# A minibinder on the surface of tRNA pseudouridine synthase A

The surface this binder covers is formed by helices and neighbouring loops, where aliphatic side chains lie among asparagines, a serine and charged groups. It belongs to tRNA pseudouridine synthase A from Bacteriovoracales, and the sequence shown may be one domain of the enzyme. All structures and binding effects described here are computed rather than measured.

Target sequence: MNTYKITFSYNGSGFFGWQKQIDQKSIQGEIEKVVQKISKSQDIQVVGCGRTDAGVHAVKQVTRVKMPLKIEEDNLKNALNSLLPESIRASHVEMAHDDFQPVYDAKSKTYRYIFSLNKISNPFLKDTVSFIGKDINLTKMNEACKIFIGSHDFEGFSTKGTPVKTTIREITKCHIFKENINYGPGLSEDVYIFEVSGSGFLKQMVRLVVSAVWSYAEGKIEERDILNQFNNPSENKIAPTAPPQGLYLFDVQY

Starting minibinder, 66 residues: MDEIKRIIKEAQKLSKEEYKALIKETWRKFKEATRSGASEEEIFFYLELAVDLEERKRDYFIKKNN

The two are predicted to dock like this:
Amino acid sequence: MNTYKITFSYNGSGFFGWQKQIDQKSIQGEIEKVVQKISKSQDIQVVGCGRTDAGVHAVKQVTRVKMPLKIEEDNLKNALNSLLPESIRASHVEMAHDDFQPVYDAKSKTYRYIFSLNKISNPFLKDTVSFIGKDINLTKMNEACKIFIGSHDFEGFSTKGTPVKTTIREITKCHIFKENINYGPGLSEDVYIFEVSGSGFLKQMVRLVVSAVWSYAEGKIEERDILNQFNNPSENKIAPTAPPQGLYLFDVQY
Amino acid sequence: MDEIKRIIKEAQKLSKEEYKALIKETWRKFKEATRSGASEEEIFFYLELAVDLEERKRDYFIKKNN
Repeated sequence: MNTYKITFSYNGSGFFGWQKQIDQKSIQGEIEKVVQKISKSQDIQVVGCGRTDAGVHAVKQVTRVKMPLKIEEDNLKNALNSLLPESIRASHVEMAHDDFQPVYDAKSKTYRYIFSLNKISNPFLKDTVSFIGKDINLTKMNEACKIFIGSHDFEGFSTKGTPVKTTIREITKCHIFKENINYGPGLSEDVYIFEVSGSGFLKQMVRLVVSAVWSYAEGKIEERDILNQFNNPSENKIAPTAPPQGLYLFDVQY
Repeated sequence: MDEIKRIIKEAQKLSKEEYKALIKETWRKFKEATRSGASEEEIFFYLELAVDLEERKRDYFIKKNN
């Protein structure tokens, strides 16, 4: 059995998330099919560094792939990219130690949430940018971002899922900046990027945090409401879950 | 494909060094086919051949008993 560390990028539109599910198209499922075909074996393993929900994208999904066939790294990368659907690409392939743990070995993960304040969506960006239609400003949003930095109990900014030992997480970077997306000649869009880094994230945590940032900037919640969710978490969310199409698993550090 | 099966059959007559060289050359042709925009049929031919040679490499070099 040969262990690889493979970085995938993917557009999550049209997929029911990373995690393989019965009768639903998933990113993991498509990768497993291709790995099985390349190795001519059902005895394979595909384990990502983090689950992404339906419609969520990744720039760097770092994945452990185990298969019984040994193939040179560049050849495996080219074979994967010849067989994977266009929405999924292997960007890096290397041999890894057999005990590589993509979740537990990760030192830091960075997500980006890309959004526009415009009410009317750009049809060319509807699946990769969230058009939220809000009259809020960058200064107020960054005030809220600062509140989330540090070690806190993020239970109140998460949804129930796979059991976890603790809901304490540390956010080391949290900010919003403007960016111009150039996607063709004469085709550009001004957007905002919410960028957050930390040791790990709970289910839907990034989408709940960025929505709380928006709600704070709208004046719908105050700093004390955020702090109260850290200290006395409620099952009732203080902001709705942000749409999935704006979220990207952007970077993972080992 | 019948052509791939024929090539695999003839490859069984090669020395260990010749067999490894065939694997390298097959991957090289695959890479060149993808870069040059060759037909899907040609690209997949070299890919299937390369993978079949890699799979059978273990059986071919029986001295590595499991």

The binder presents its second and third helices to the target. From helix 2, Trp27, Phe30 and Lys31 meet the target stretch between Ile71 and Ser82. From helix 3, Leu47 rests on target Ala79 and Leu83, Glu54 lies against target Leu69, and Glu48, Val51, Asp52 and Glu55 gather around target Lys40. Each step makes one or more replacements in the current lead, the best binder design so far.

## Around target Lys40 and Ala79

The first step is Asp52Ser, which removes a helix 3 carboxylate that forms a salt bridge with target Lys40. With this replacement, the predicted affinity rises sharply, and the variant becomes the current lead. Ser52 only grazes the lysine, while binder Val51 gains contact with target Ile38. An exposed salt bridge often earns little once the cost of shedding water is paid, and the smaller residue may let the neighbouring valine settle closer.

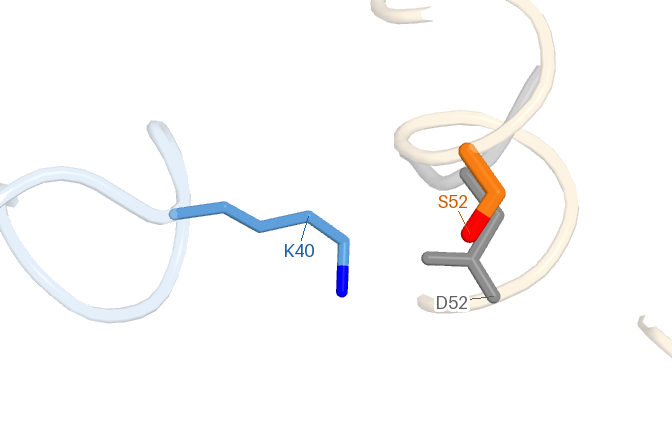
Asp52Ser beside target Lys40, with the old side chain in gray, the new one in orange and the target in blue. In every panel, a dashed line is a polar contact in that particular model; the discussion ignores those that don't recur across predictions.

Phe30Ser removes a helix 2 ring that lies across target Asn78, Ala79 and Ser82. The computed affinity trails that of the current lead. Ser30 hydrogen-bonds to target Asn78, and binder Lys31, Thr34 and Phe44 pick up contacts with target Asn78, Ser82 and Lys37, respectively. These scattered gains apparently do not repay the loss of the ring's broad packing.

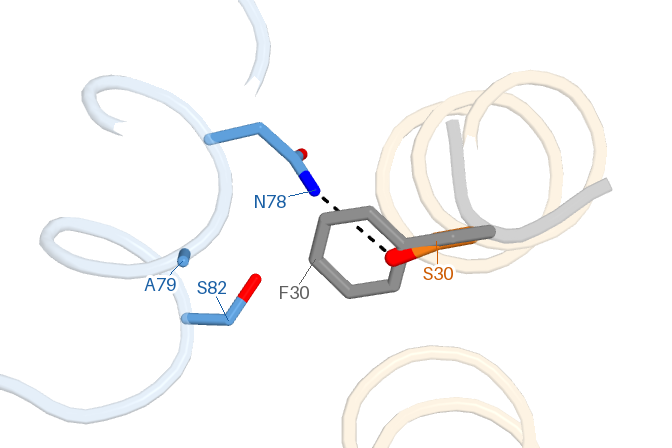
Phe30Ser with target Asn78, Ala79 and Ser82.

## Helix 3 opposite target Ile38 and Leu69

Val51His puts an imidazole where valine touches target Ile38 and Lys40. Compared with the current lead, it is predicted to bind far worse. No reliable placement of the binder emerges, so new contacts cannot be described. A rigid, polar ring may be a poor partner for the aliphatic isoleucine.

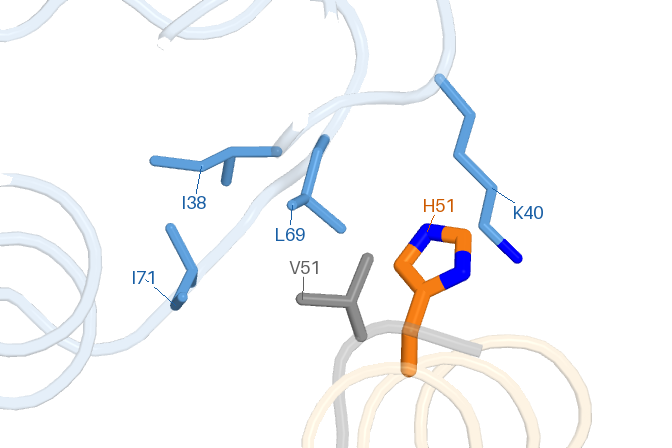
Val51His with target Ile38, Lys40, Leu69 and Ile71.

Glu54Trp exchanges the glutamate lying against target Leu69 for an indole. The variant is expected to leave the binder much less able to bind the target. Its bound geometry is also uncertain. Although leucine is a hydrophobic partner, the space beside this loop may suit a flexible chain better than a large ring.

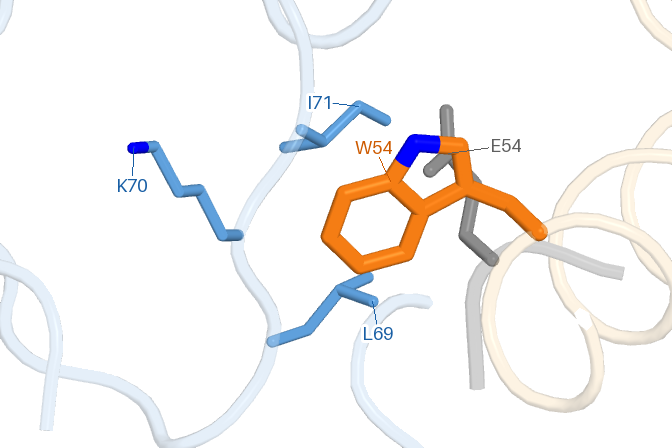
Glu54Trp with target Leu69, Lys70 and Ile71.

Val51Leu lengthens the side chain that meets target Ile38 and Lys40. Judged against the current lead, it confers improved binding in the prediction and is carried forward. Leu51 keeps the isoleucine contact and gives up the lysine, while binder Phe44 shifts from target Leu83 to Ser82. Leucine probably fits the isoleucine better, adding reach without the polarity or stiffness of histidine.

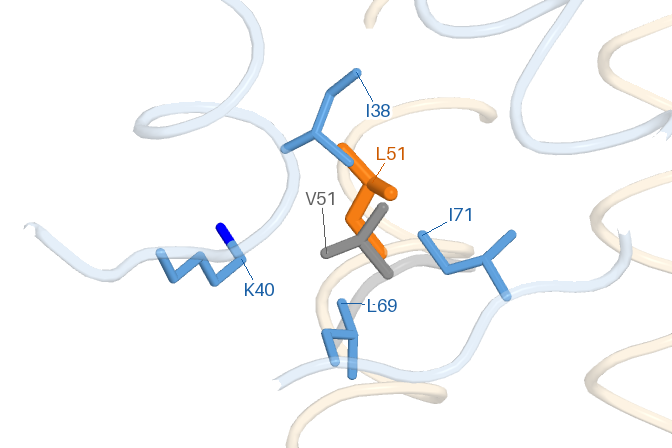
Val51Leu with target Ile38, Lys40, Leu69 and Ile71.

## Along the target helix from Asn75 to Leu83

The next step combines Trp27Phe, Phe30His, Leu47Ile and Glu54Met. On the target, the tryptophan covers Ile71, Asn75 and Ala79; the phenylalanine Asn78, Ala79 and Ser82; the leucine Ala79 and Leu83; and the glutamate Leu69. The set makes for a far worse predicted binder. Phe27 and His30 both lose target Ala79, and Ile47 loses target Leu83. His30 gains a hydrogen bond to target Ser82 and Met54 reaches target Ile71, but binder Lys31 and Phe44 lose their holds on target Asn75 and Ser82. Thinner packing over the helix is a plausible cause, though no single replacement can be blamed.

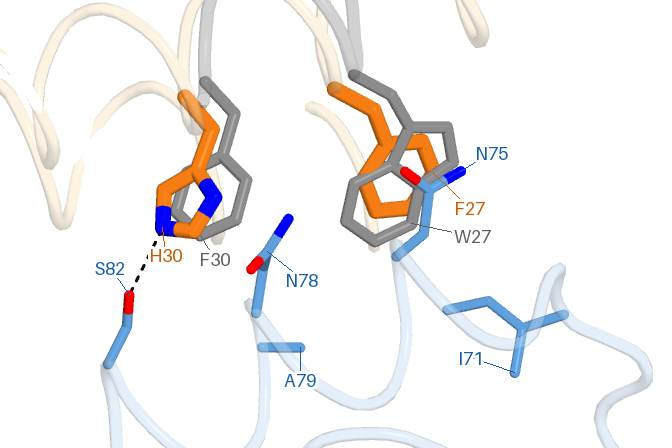
Phe30His and Trp27Phe with target Ile71, Asn75, Asn78, Ala79 and Ser82.

Ala21Gln, Lys31Asn, Glu40Lys and Tyr60His come together. Of these binder residues only Lys31 steadily engages the target, through a salt bridge to Asp74, a hydrogen bond to Asn75 and packing against Asn78. With these replacements the modelled affinity rises, and all four enter the current lead. Asn31 gives up the salt bridge and hydrogen-bonds to target Asn75 and Asn78, while the other three still make no lasting contact. An amide can both donate and accept hydrogen bonds, which may suit the two asparagines, but the gain belongs to the group.

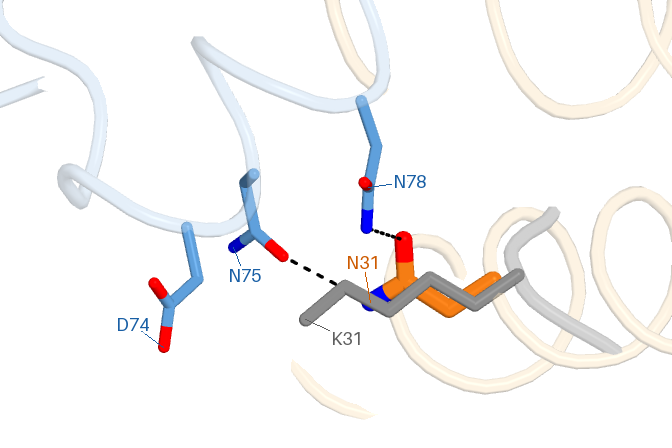
Lys31Asn with target Asp74, Asn75 and Asn78.

Phe30Ile substitutes a branched aliphatic chain for the ring over target Asn78, Ala79 and Ser82. Its predicted affinity falls far short of the current lead's. Ile30 finds no stable contact, and binder Asn31 loses its hydrogen bond to target Asn75. Hydrophobicity alone seems insufficient here without the ring's reach and flat shape.

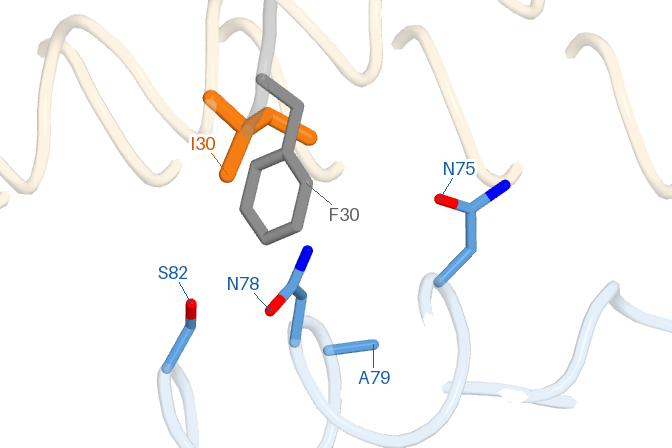
Phe30Ile with target Asn75, Asn78, Ala79 and Ser82.

Phe30His, now alone, offers the same three target residues a smaller, polar ring. Set against the current lead, it is computed to bind worse. His30 touches target Asn78 and hydrogen-bonds to Ser82, and binder Asn31 adds packing against that asparagine. Target Ala79 is no longer reached from this position, which may outweigh the new bond.

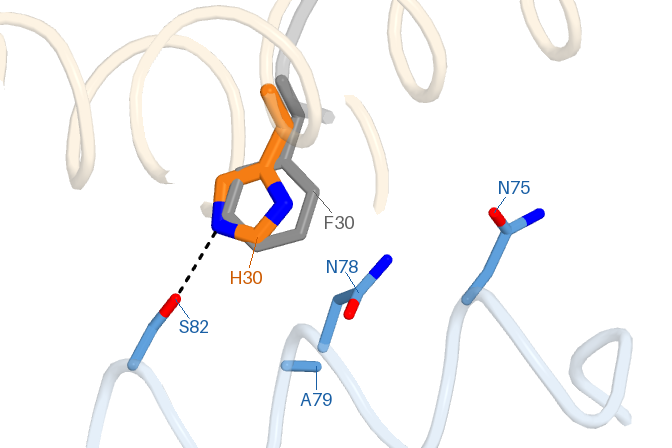
Phe30His with target Asn75, Asn78, Ala79 and Ser82.

## The flanks at target Ser82 and Lys40

Asn31Glu, Phe44Ala, Ser52Thr and Ile62Lys form one step. Beforehand, Asn31 bonds to target Asn75 and Asn78, Phe44 rests on target Ser82, Ser52 brushes target Lys40, and Ile62 has no steady partner. The variant is predicted to leave the binder less able to bind. Glu31 loses both hydrogen bonds and only skims target Asn78, Ala44 loses contact, and contacts at binder positions 52 and 62 are unchanged. Either loss could account for the decline.

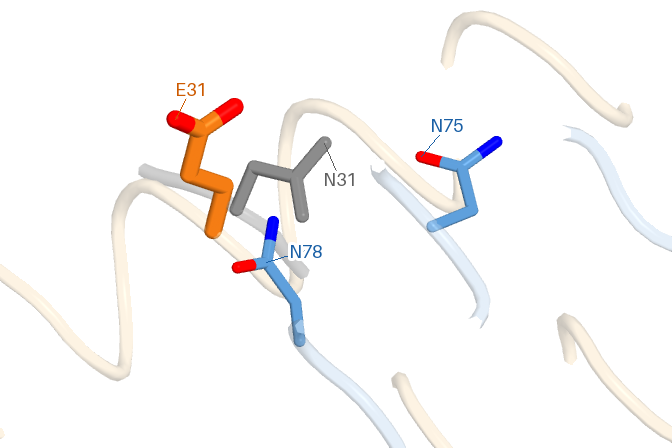
Asn31Glu with target Asn75 and Asn78.

Thr34Ile, Phe44Gln, Ser52Asp and Lys64Asp follow. Thr34 lightly touches target Ser82, Phe44 packs against it, Ser52 grazes target Lys40, and Lys64 makes no lasting contact. Judged against the current lead, the set confers diminished binding in the model. Ile34 brushes target Asn78, and neither Gln44 nor Asp64 holds the target. Asp52 restores its salt bridge to target Lys40, but binder Glu48 loses its own and Trp27 leaves target Ala79. The two acids may compete for the lysine, although loss of the Phe44 ring could matter as much.

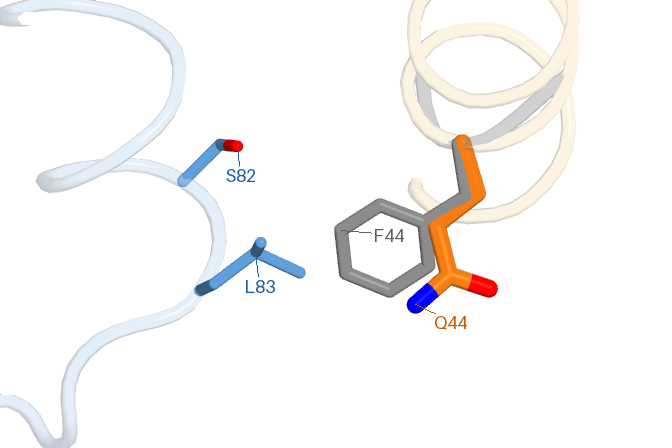
Phe44Gln with target Ser82 and Leu83.

## The hydrophobic centre at target Ala79

Leu47Lys places a charge where leucine covers target Ala79 and Leu83. Against this target, it makes for a much worse binder by prediction. The complex has no dependable arrangement, plausibly because burying an ammonium group against two nonpolar side chains is costly.

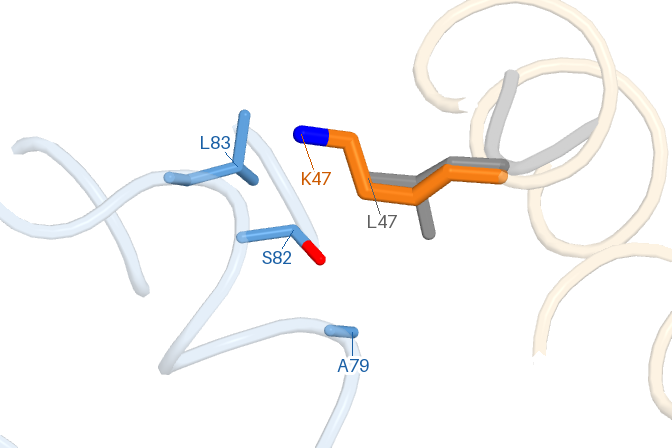
Leu47Lys, laid onto the earlier design's pose, with target Ala79, Ser82 and Leu83.

Phe30Met trades the ring over target Asn78, Ala79 and Ser82 for a flexible thioether. With it, the expected affinity falls. Met30 retains only target Asn78, against which binder Asn31 now packs too. Every alternative tried here loses target Ala79, suggesting that the phenyl ring's value lies in spanning the whole patch.

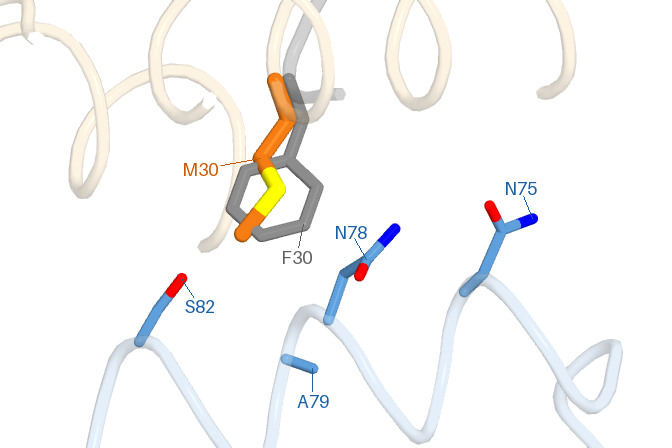
Phe30Met with target Asn75, Asn78, Ala79 and Ser82.

Trp27Leu, Asn31Thr, Ile43His and Ser52Asp alter both helices. On the target, the tryptophan covers Ile71, Asn75 and Ala79, the asparagine bonds to Asn75 and Asn78, and the isoleucine and serine just reach Ser82 and Lys40, respectively. The computed affinity trails that of the current lead by a wide margin. No trustworthy bound structure results, so contacts cannot explain the decline, though losing the large indole is one candidate.

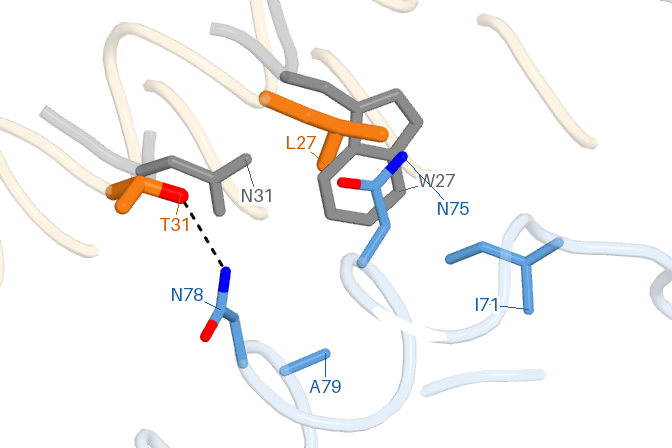
Trp27Leu and Asn31Thr with target Ile71, Asn75, Asn78 and Ala79.

## Helix 3 and the target loops

Phe44Ile, Glu48Asp, Ser52Glu and Glu54Tyr run along helix 3. Phe44 meets target Ser82, Glu48 pairs with target Lys40 while Ser52 grazes it, and Glu54 lies on target Leu69. Relative to the current lead, predicted binding is far worse. Glu52 takes up the salt bridge that the shorter Asp48 drops, and Tyr54 keeps the leucine contact while bonding to the backbone of target Lys70. Ile44 only skims target Ser82 and Leu83, and binder Trp27 again leaves target Ala79. The new polar contacts may come at the expense of central packing.

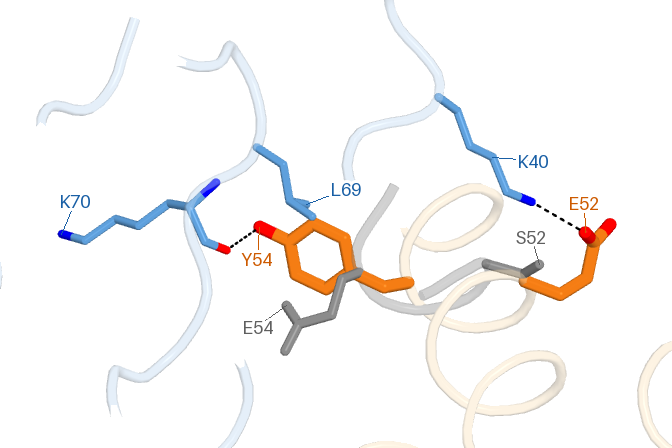
Glu54Tyr and Ser52Glu with target Lys40, Leu69 and Lys70.

Ile43Val, Phe44Tyr, Leu51Glu and Glu55Asn change the same helix. Ile43 brushes target Ser82, Phe44 rests on it, and Leu51 and Glu55 lie against target Ile38 and Lys40, respectively. The variant is expected to leave the binder far less able to bind, and its position on the target is unresolved. A carboxylate facing target Ile38 is a likely liability, consistent with the histidine result at binder position 51, but its effect is not isolated.

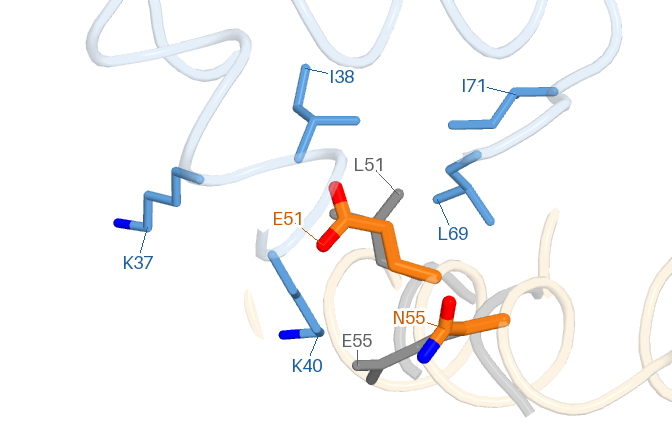
Leu51Glu and Glu55Asn with target Lys37, Ile38, Lys40, Leu69 and Ile71.

## The interface as a whole

The best design carries Asp52Ser, Val51Leu and the jointly introduced Ala21Gln, Lys31Asn, Glu40Lys and Tyr60His. It is predicted to bind far better than the starting design, and its interface is modelled with confidence.

Final sequence: MDEIKRIIKEAQKLSKEEYKQLIKETWRKFNEATRSGASKEEIFFYLELALSLEERKRDHFIKKNN

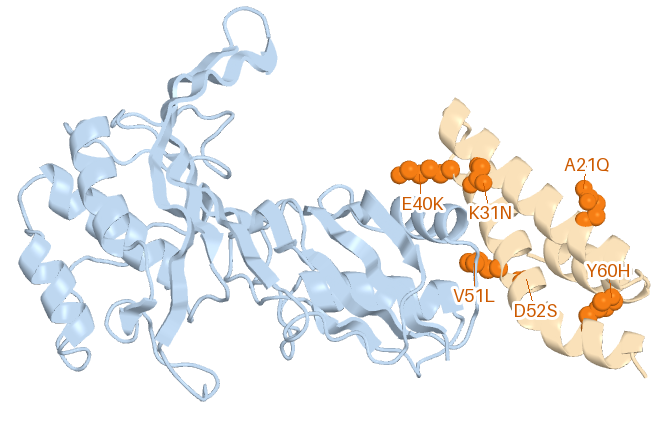
The whole final complex, with the target in pale blue, the binder in pale orange and side chains that differ from the start as orange spheres.

The predictions favor a binder that surrounds target Ala79 with large nonpolar side chains: phenylalanine at position 30, leucine at 47 and, on evidence from combined replacements only, tryptophan at 27. They also favor leucine at binder position 51 against target Ile38, and a small, neutral serine at 52. Less directly, they support binder Asn31 bonding to target Asn75 and Asn78, Phe44 on target Ser82, and Glu48 as the salt-bridge partner of target Lys40.

On the binder, they disfavor a charge at 47, polar residues at 51, an acid at 52, tryptophan at 54 and side chains at 30 that no longer reach target Ala79. On this surface, an added salt bridge or hydrogen bond is generally not predicted to repay lost nonpolar packing.